Side-chain changes in a minibinder directed at an RlpA-like barrel domain

The target is an RlpA-like protein double-psi beta-barrel domain-containing protein from Tieghemiomyces parasiticus, possibly a single domain of it: MVSFSNSLLFLGAGAATIVINAGTAAASPGPNMEPPSPPSYRRSAQPVYQRSPQDSSSSDVGEEFTGDGTYYSPSVGTGACGWDNTDEEFVAALNADQFGSPANPNASPFCGRNITVTGPKGSVNATIVDKCPVCHQGDIDLSPTAFDQIADQAEGRVPISWTFVD

The starting design is a helical minibinder of 89 residues: ESFYELAIRYLKENRDYFKEIYDKFLEESGKVTKEQAAELFRELMKKTIEANGMSESDVLESDINSIIKRLVVMIEQAGDFDKFVESVQ

The site consists of the target's stretch from Thr70 to Ala80 and the neighbouring segment from Asp130 to Val134, with Asp87 to one side. The binder meets it mainly through its third helix. All structures and binding effects described here come from computation, and only experiment could confirm them. Each step mutates the best binder so far, called the reference, and is judged against it.

1. Mutating arginine 42 to tryptophan and valine 73 to methionine is expected to hurt. Position 42, in the second helix, has no lasting target contact in either form. In the third helix, Met73 keeps the valine's packing on target Tyr71, Tyr72 and Ser73 and also reaches Pro144, while the pose shifts. The longer side chain may fit less comfortably, although the tryptophan could also be responsible.

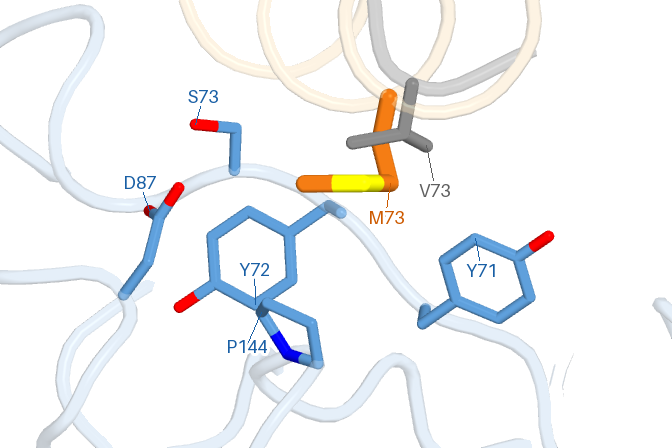
Valine 73 to methionine beside target Tyr71, Tyr72, Ser73 and Pro144, with the old side chain gray, the new one orange and target residues blue. Only one of the repeated predictions is pictured each time, with dashes for its possible hydrogen bonds; a bond that most other predictions lack is treated as absent in the text.

2. Aspartate 63 to tyrosine, with valine 72 to isoleucine, is inferior by the score. Both lie in the third helix. Ile72 rests on target Val76 as the valine does, and Tyr63 stays against target Pro133, but it lacks the charge for the salt bridge to Lys131. Binder Arg42 gains a hydrogen bond to the backbone of target Val76, while binder Lys69 loses one to Thr78 and binder Val73 leaves Ser73. The missing salt bridge is a plausible cost.

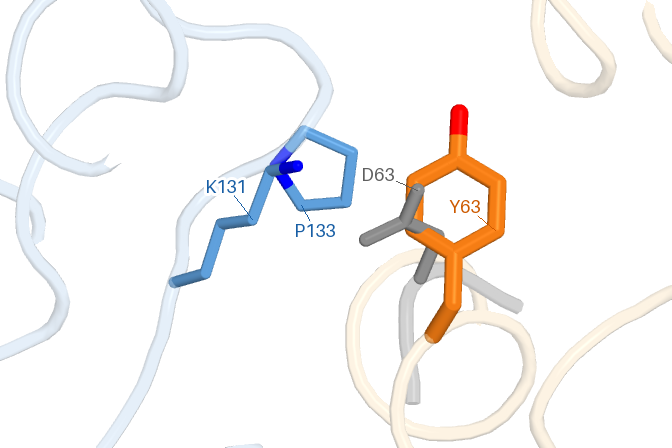
Aspartate 63 to tyrosine, with target Lys131 and Pro133.

3. Glutamate 5 to glutamine and methionine 74 to glutamate are together predicted to be helpful, and the variant becomes the reference. The pair removes a negative charge from the first helix and adds one to the third. The pose shifts, but neither position touches the target consistently before or after, so the contacts leave the gain unexplained.

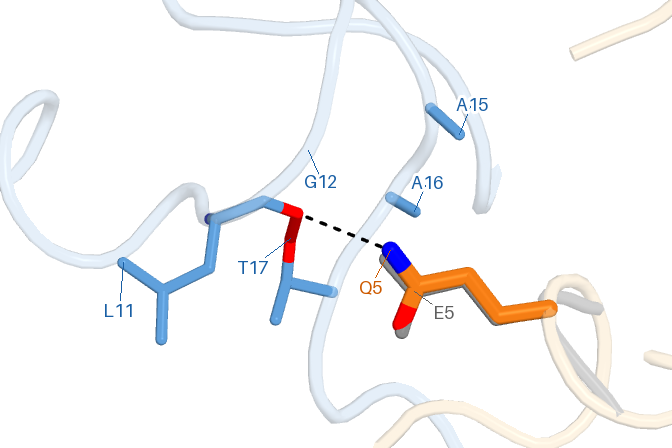
Glutamate 5 to glutamine, with the old binder laid onto the new pose and target Leu11, Gly12, Ala15, Ala16 and Thr17 drawn.

4. Changing leucine 60 to asparagine and glutamine 77 to leucine is predicted to be harmless but no improvement, so the reference stands. In the loop before the third helix, Asn60 gives up the leucine's contact with target Pro105. Within that helix, Gln77 packs on target Tyr71 and hydrogen bonds to it and to the Gln153 backbone, whereas Leu77, in a shifted pose, packs on Ala154 instead. New nonpolar contact may offset the losses.

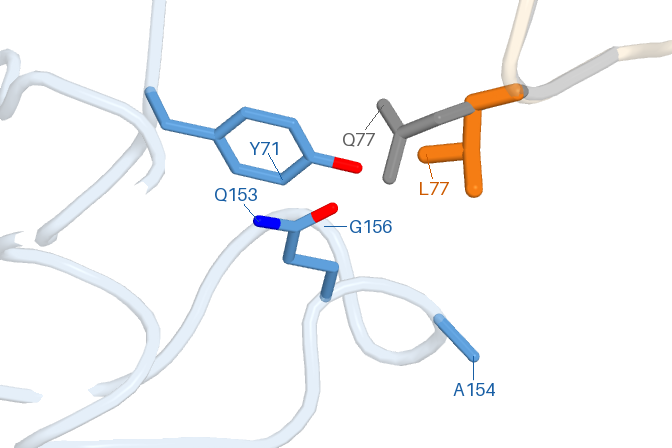
Glutamine 77 to leucine near target Tyr71, Gln153, Ala154 and Gly156, with the old binder laid onto the new pose.

5. With glutamine 5 to leucine and leucine 60 to phenylalanine, the design is inferior by the score. Position 5 still has no regular partner. Phe60 touches target Ala103 as well as Pro105, the pose moves, and binder Arg42 gains a hydrogen bond to the backbone of target Val76. These additions do not explain the decline, but they show that extra contacts need not improve a design.

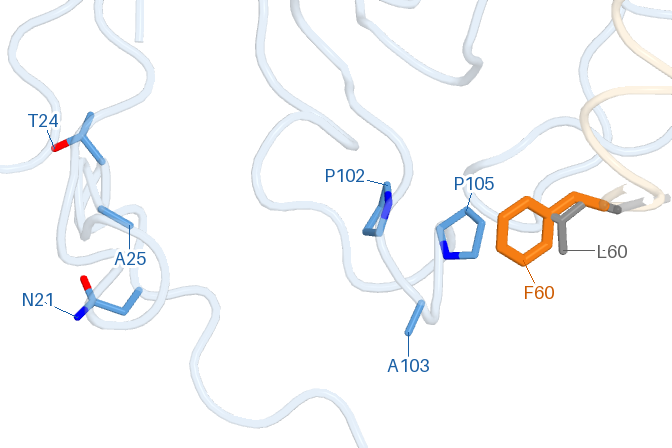
Leucine 60 to phenylalanine, with target residues including Pro102, Ala103 and Pro105.

6. Leucine 60 to aspartate, combined with aspartate 63 to glutamate, is expected to hurt greatly. Asp60 loses target Pro105. Glu63 keeps its negative charge and its packing on target Pro133, yet forms no salt bridge with Lys131, which suggests that the bridge depends on side-chain length as well as charge. The pose shifts, and binder Gln77 stops packing on target Tyr71.

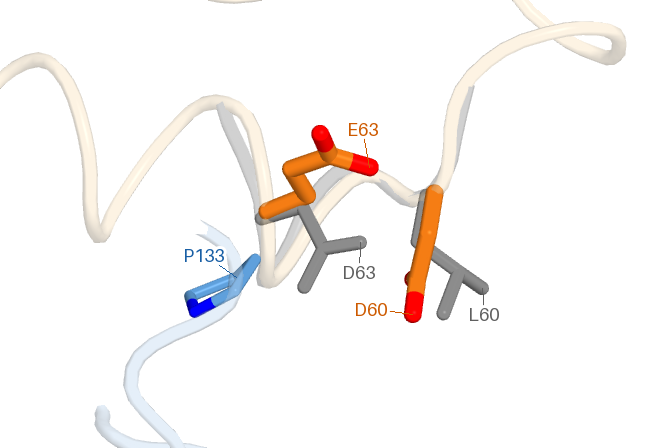
Aspartate 63 to glutamate and leucine 60 to aspartate, with target Pro133 and the old binder laid onto the new pose.

7. Serine 2 to lysine with leucine 60 to aspartate is predicted to be very harmful. Position 2, at the binder's amino terminus, forms no persistent target contact either way, and Asp60 only grazes target Pro105. As the pose shifts, binder Asn65 loses its hydrogen bond to the backbone of target Thr78, and binder Gln77 its packing on Tyr71. Since Asp60 recurs from step 6 and uncharged asparagine is tolerated in step 4, a negative charge here seems unfavorable, though it is never tested alone.

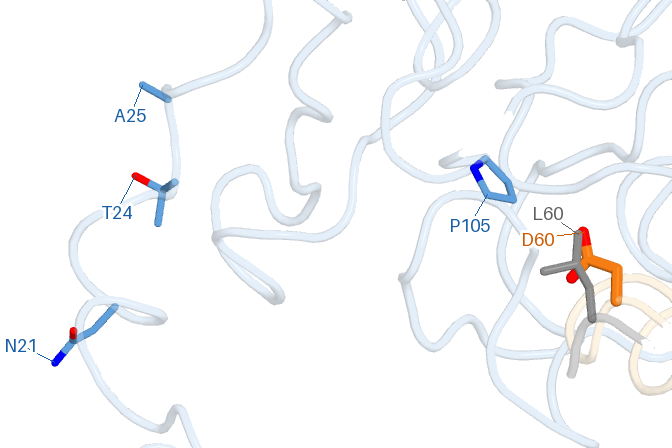
Leucine 60 to aspartate, with target Asn21, Thr24, Ala25 and Pro105.

8. Mutating glutamine 5 to glutamate and serine 57 to aspartate is expected neither to help nor to hurt, and the pair is not kept. The pose shifts, but neither the first-helix position nor the loop position engages the target, before or after. Restoring Glu5 without an evident penalty hints that Glu74 matters more in step 3, although Asp57 clouds the comparison.

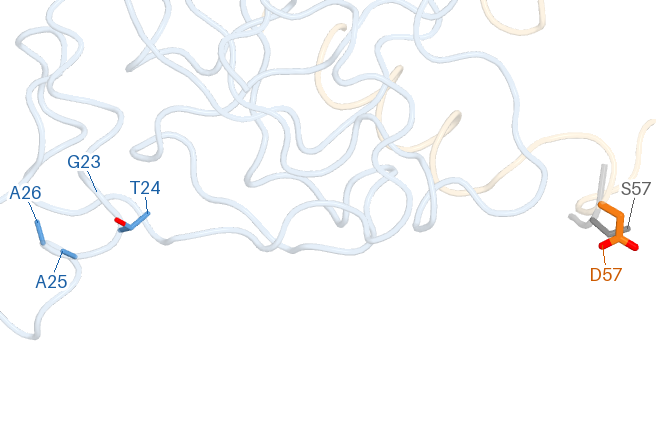
Serine 57 to aspartate, with target Gly23, Thr24, Ala25 and Ala26.

9. Glutamine 77 to arginine, with serine 87 to lysine, is far superior by the score and gives a new reference. In an adjusted pose, Arg77 retains the hydrogen bond and packing with target Tyr71, and exchanges the bond to the Gln153 backbone for packing on Ala154 and Gly156. Arginine's long stem and hydrogen-bonding tip seem suited to serving both patches at once. Binder position 87, in the fourth helix, has no stable target contact in either form, making arginine the likelier contributor, though it is not isolated.

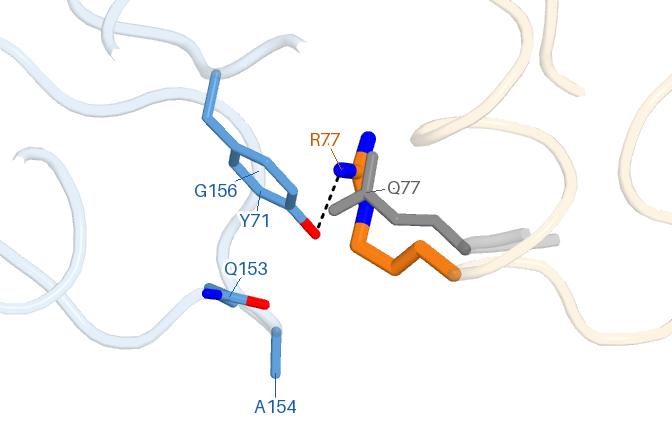
Glutamine 77 to arginine among target Tyr71, Gln153, Ala154 and Gly156.

10. The pairing of leucine 60 to phenylalanine and arginine 77 to histidine is expected to hurt substantially. Leu60 only brushes target Pro105 in this reference, and Phe60 similarly brushes Pro102. The greater change is at position 77, where histidine, in a shifted pose, merely skims target Tyr71 and Gln153. It is probably too short to reproduce arginine's hydrogen bond and broad packing.

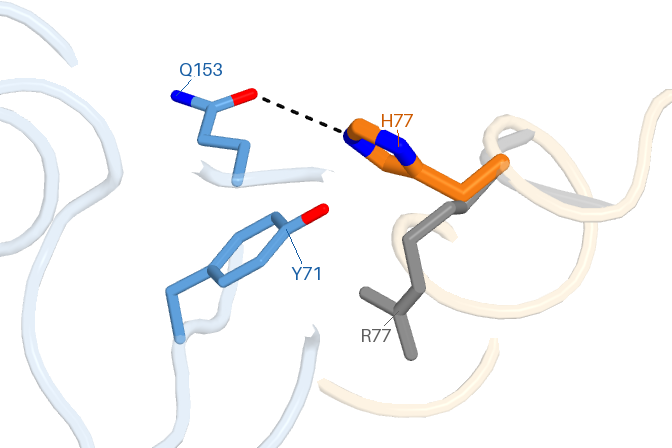
Arginine 77 to histidine beside target Tyr71 and Gln153, with the old binder laid onto the new pose.

11. Lysine 34 to alanine and valine 73 to tryptophan are jointly predicted to be very harmful. No reliable binding arrangement emerges, so new contacts cannot be described. Alanine cannot supply the second helix's salt bridge to target Asp87, and tryptophan may be too bulky for the valine's place against target Tyr71, Tyr72 and Ser73. Either change could account for the result.

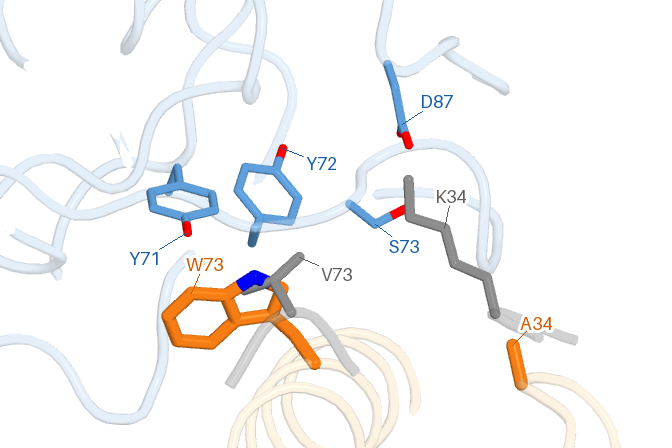
Valine 73 to tryptophan and lysine 34 to alanine, with target Tyr71, Tyr72, Ser73 and Asp87.

12. Mutating tyrosine 4 to leucine and aspartate 63 to leucine leaves the design far inferior by the score. In the first helix, Leu4 loses the tyrosine's contact with target Val134. Leu63 keeps target Pro133 but, like tyrosine and glutamate before it, forms no bridge to Lys131. The pose shifts, binder Ser62 leaves target Ala80, and binder Ser66 loses its hydrogen bond to target Asp130. Nonpolar packing seems a poor substitute for this polar network.

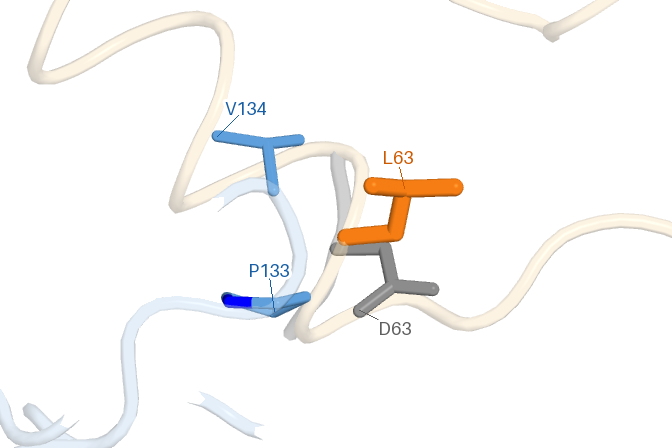
Aspartate 63 to leucine near target Pro133 and Val134, with the old binder laid onto the new pose.

13. Isoleucine 49 to phenylalanine, with isoleucine 75 to valine, is expected to help, and both enter the reference. These positions, in the second and third helices, make no sustained target contact before or after. Altered packing within the binder might underlie the accompanying shift in pose, but the interface offers no direct explanation.

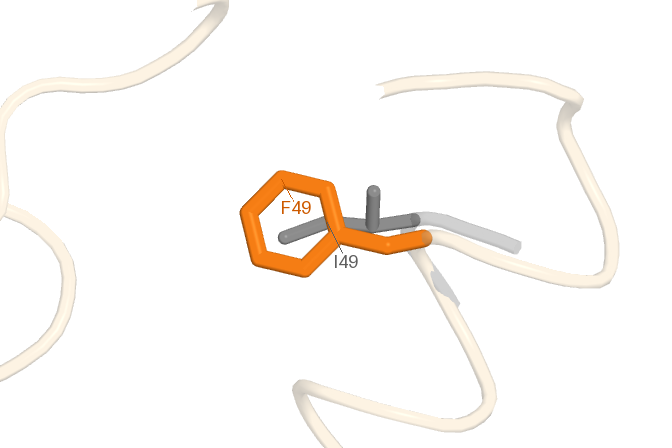
Isoleucine 49 to phenylalanine, with no target residue near enough to be drawn.

14. Leucine 60 to proline and arginine 77 to proline are predicted to be strongly harmful. Pro60 loses the faint contact with target Pro105, and Pro77 retains only a glancing touch on target Tyr71. The pose shifts, and binder Ile68 leaves target Val76, although binder Lys69 gains a hydrogen bond to the Thr78 backbone. Proline lacks arginine's reach and has no backbone amide hydrogen, so it may also distort the helix.

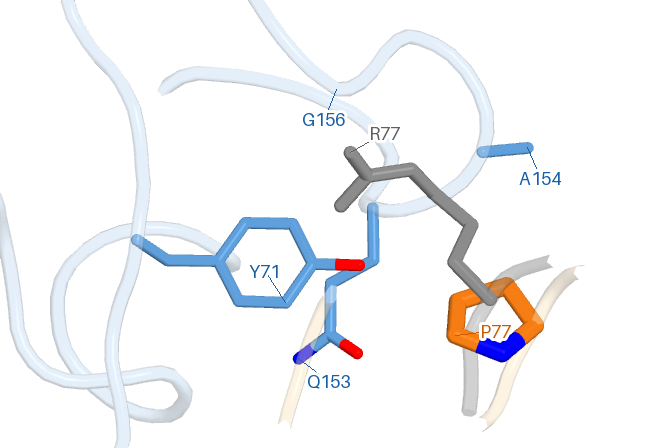
Arginine 77 to proline, with target Tyr71, Gln153, Ala154 and Gly156.

15. Changing lysine 69 to glutamine and valine 73 to proline is expected to hurt severely. The variant cannot be placed on the target with confidence. In the reference, binder Lys69 lies along target Tyr72, Ser73, Pro74, Val76 and Gly77, hydrogen bonds to the backbones of Ser73 and Gly77, and pairs with Asp130. Glutamine cannot form that salt bridge, and proline probably disrupts the helix a turn away, but their effects are not separable.

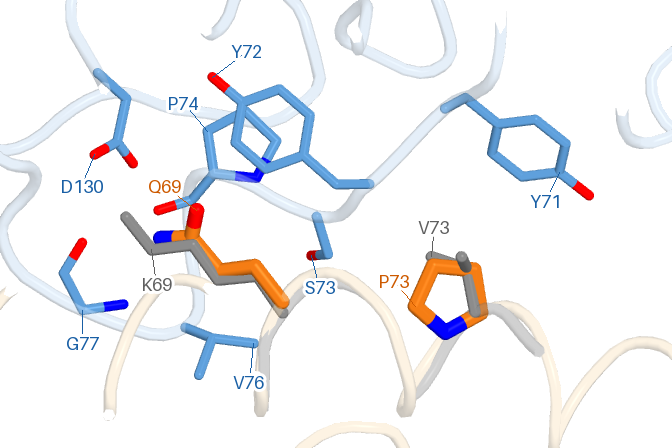
Lysine 69 to glutamine and valine 73 to proline, laid onto the earlier design's pose, with target residues including Tyr71, Tyr72, Ser73, Val76 and Asp130.

16. Arginine 77 to phenylalanine, with lysine 83 to serine, is markedly inferior by the score. Phe77 packs on the same target residues as arginine, Tyr71, Ala154 and Gly156, but cannot hydrogen bond to Tyr71. The binder adopts a different pose, in which fourth-helix Ser83 lightly touches target Ala154, Glu155 and Gly156, where the lysine has no regular contact. Packing alone apparently cannot replace arginine, though the serine may share the cost.

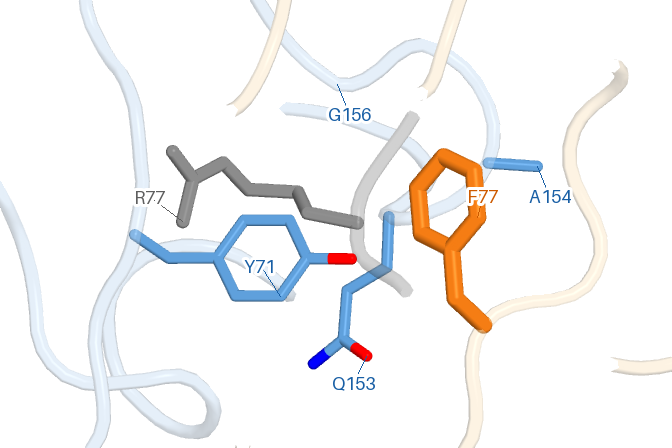
Arginine 77 to phenylalanine near target Tyr71, Gln153, Ala154 and Gly156, with the old binder laid onto the new pose.

The best design is the reference from step 13, which carries Gln5, Phe49, Glu74, Val75, Arg77 and Lys87. It is far superior to the start by the score, and its interface is predicted with confidence.

Its sequence is: ESFYQLAIRYLKENRDYFKEIYDKFLEESGKVTKEQAAELFRELMKKTFEANGMSESDVLESDINSIIKRLVVEVERAGDFDKFVEKVQ

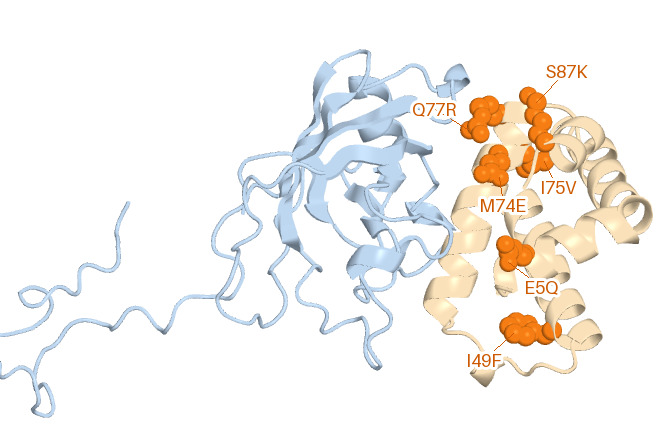
The final complex, with the target pale blue, the binder pale orange and side chains that differ from the start as orange spheres.

The predictions favor a binder whose third helix combines close packing with well-placed polar groups. Along it, they favor a short acid at position 63 for target Lys131, lysine at 69 for Asp130 and the Tyr72 to Gly77 stretch, compact valine at 73 against Tyr71 to Ser73, and arginine at 77 to bond with Tyr71 while covering Ala154 and Gly156. Binder Asn65 and Ser66 add hydrogen bonds, and binder Arg70 bridges to target Asp141 despite the nearby positive charge of Arg157. At the edges, binder Tyr4 rests on target Val134 and binder Lys34 pairs with target Asp87.

The predictions disfavor replacing Asp63, enlarging Val73, putting a ring at 77, placing aspartate or phenylalanine at 60, and introducing proline into the third helix. Because every mutation is tested with a partner, these preferences are inferences, firmest where several steps agree. Two of the gains involve no direct target contact, so positions away from the interface also deserve attention.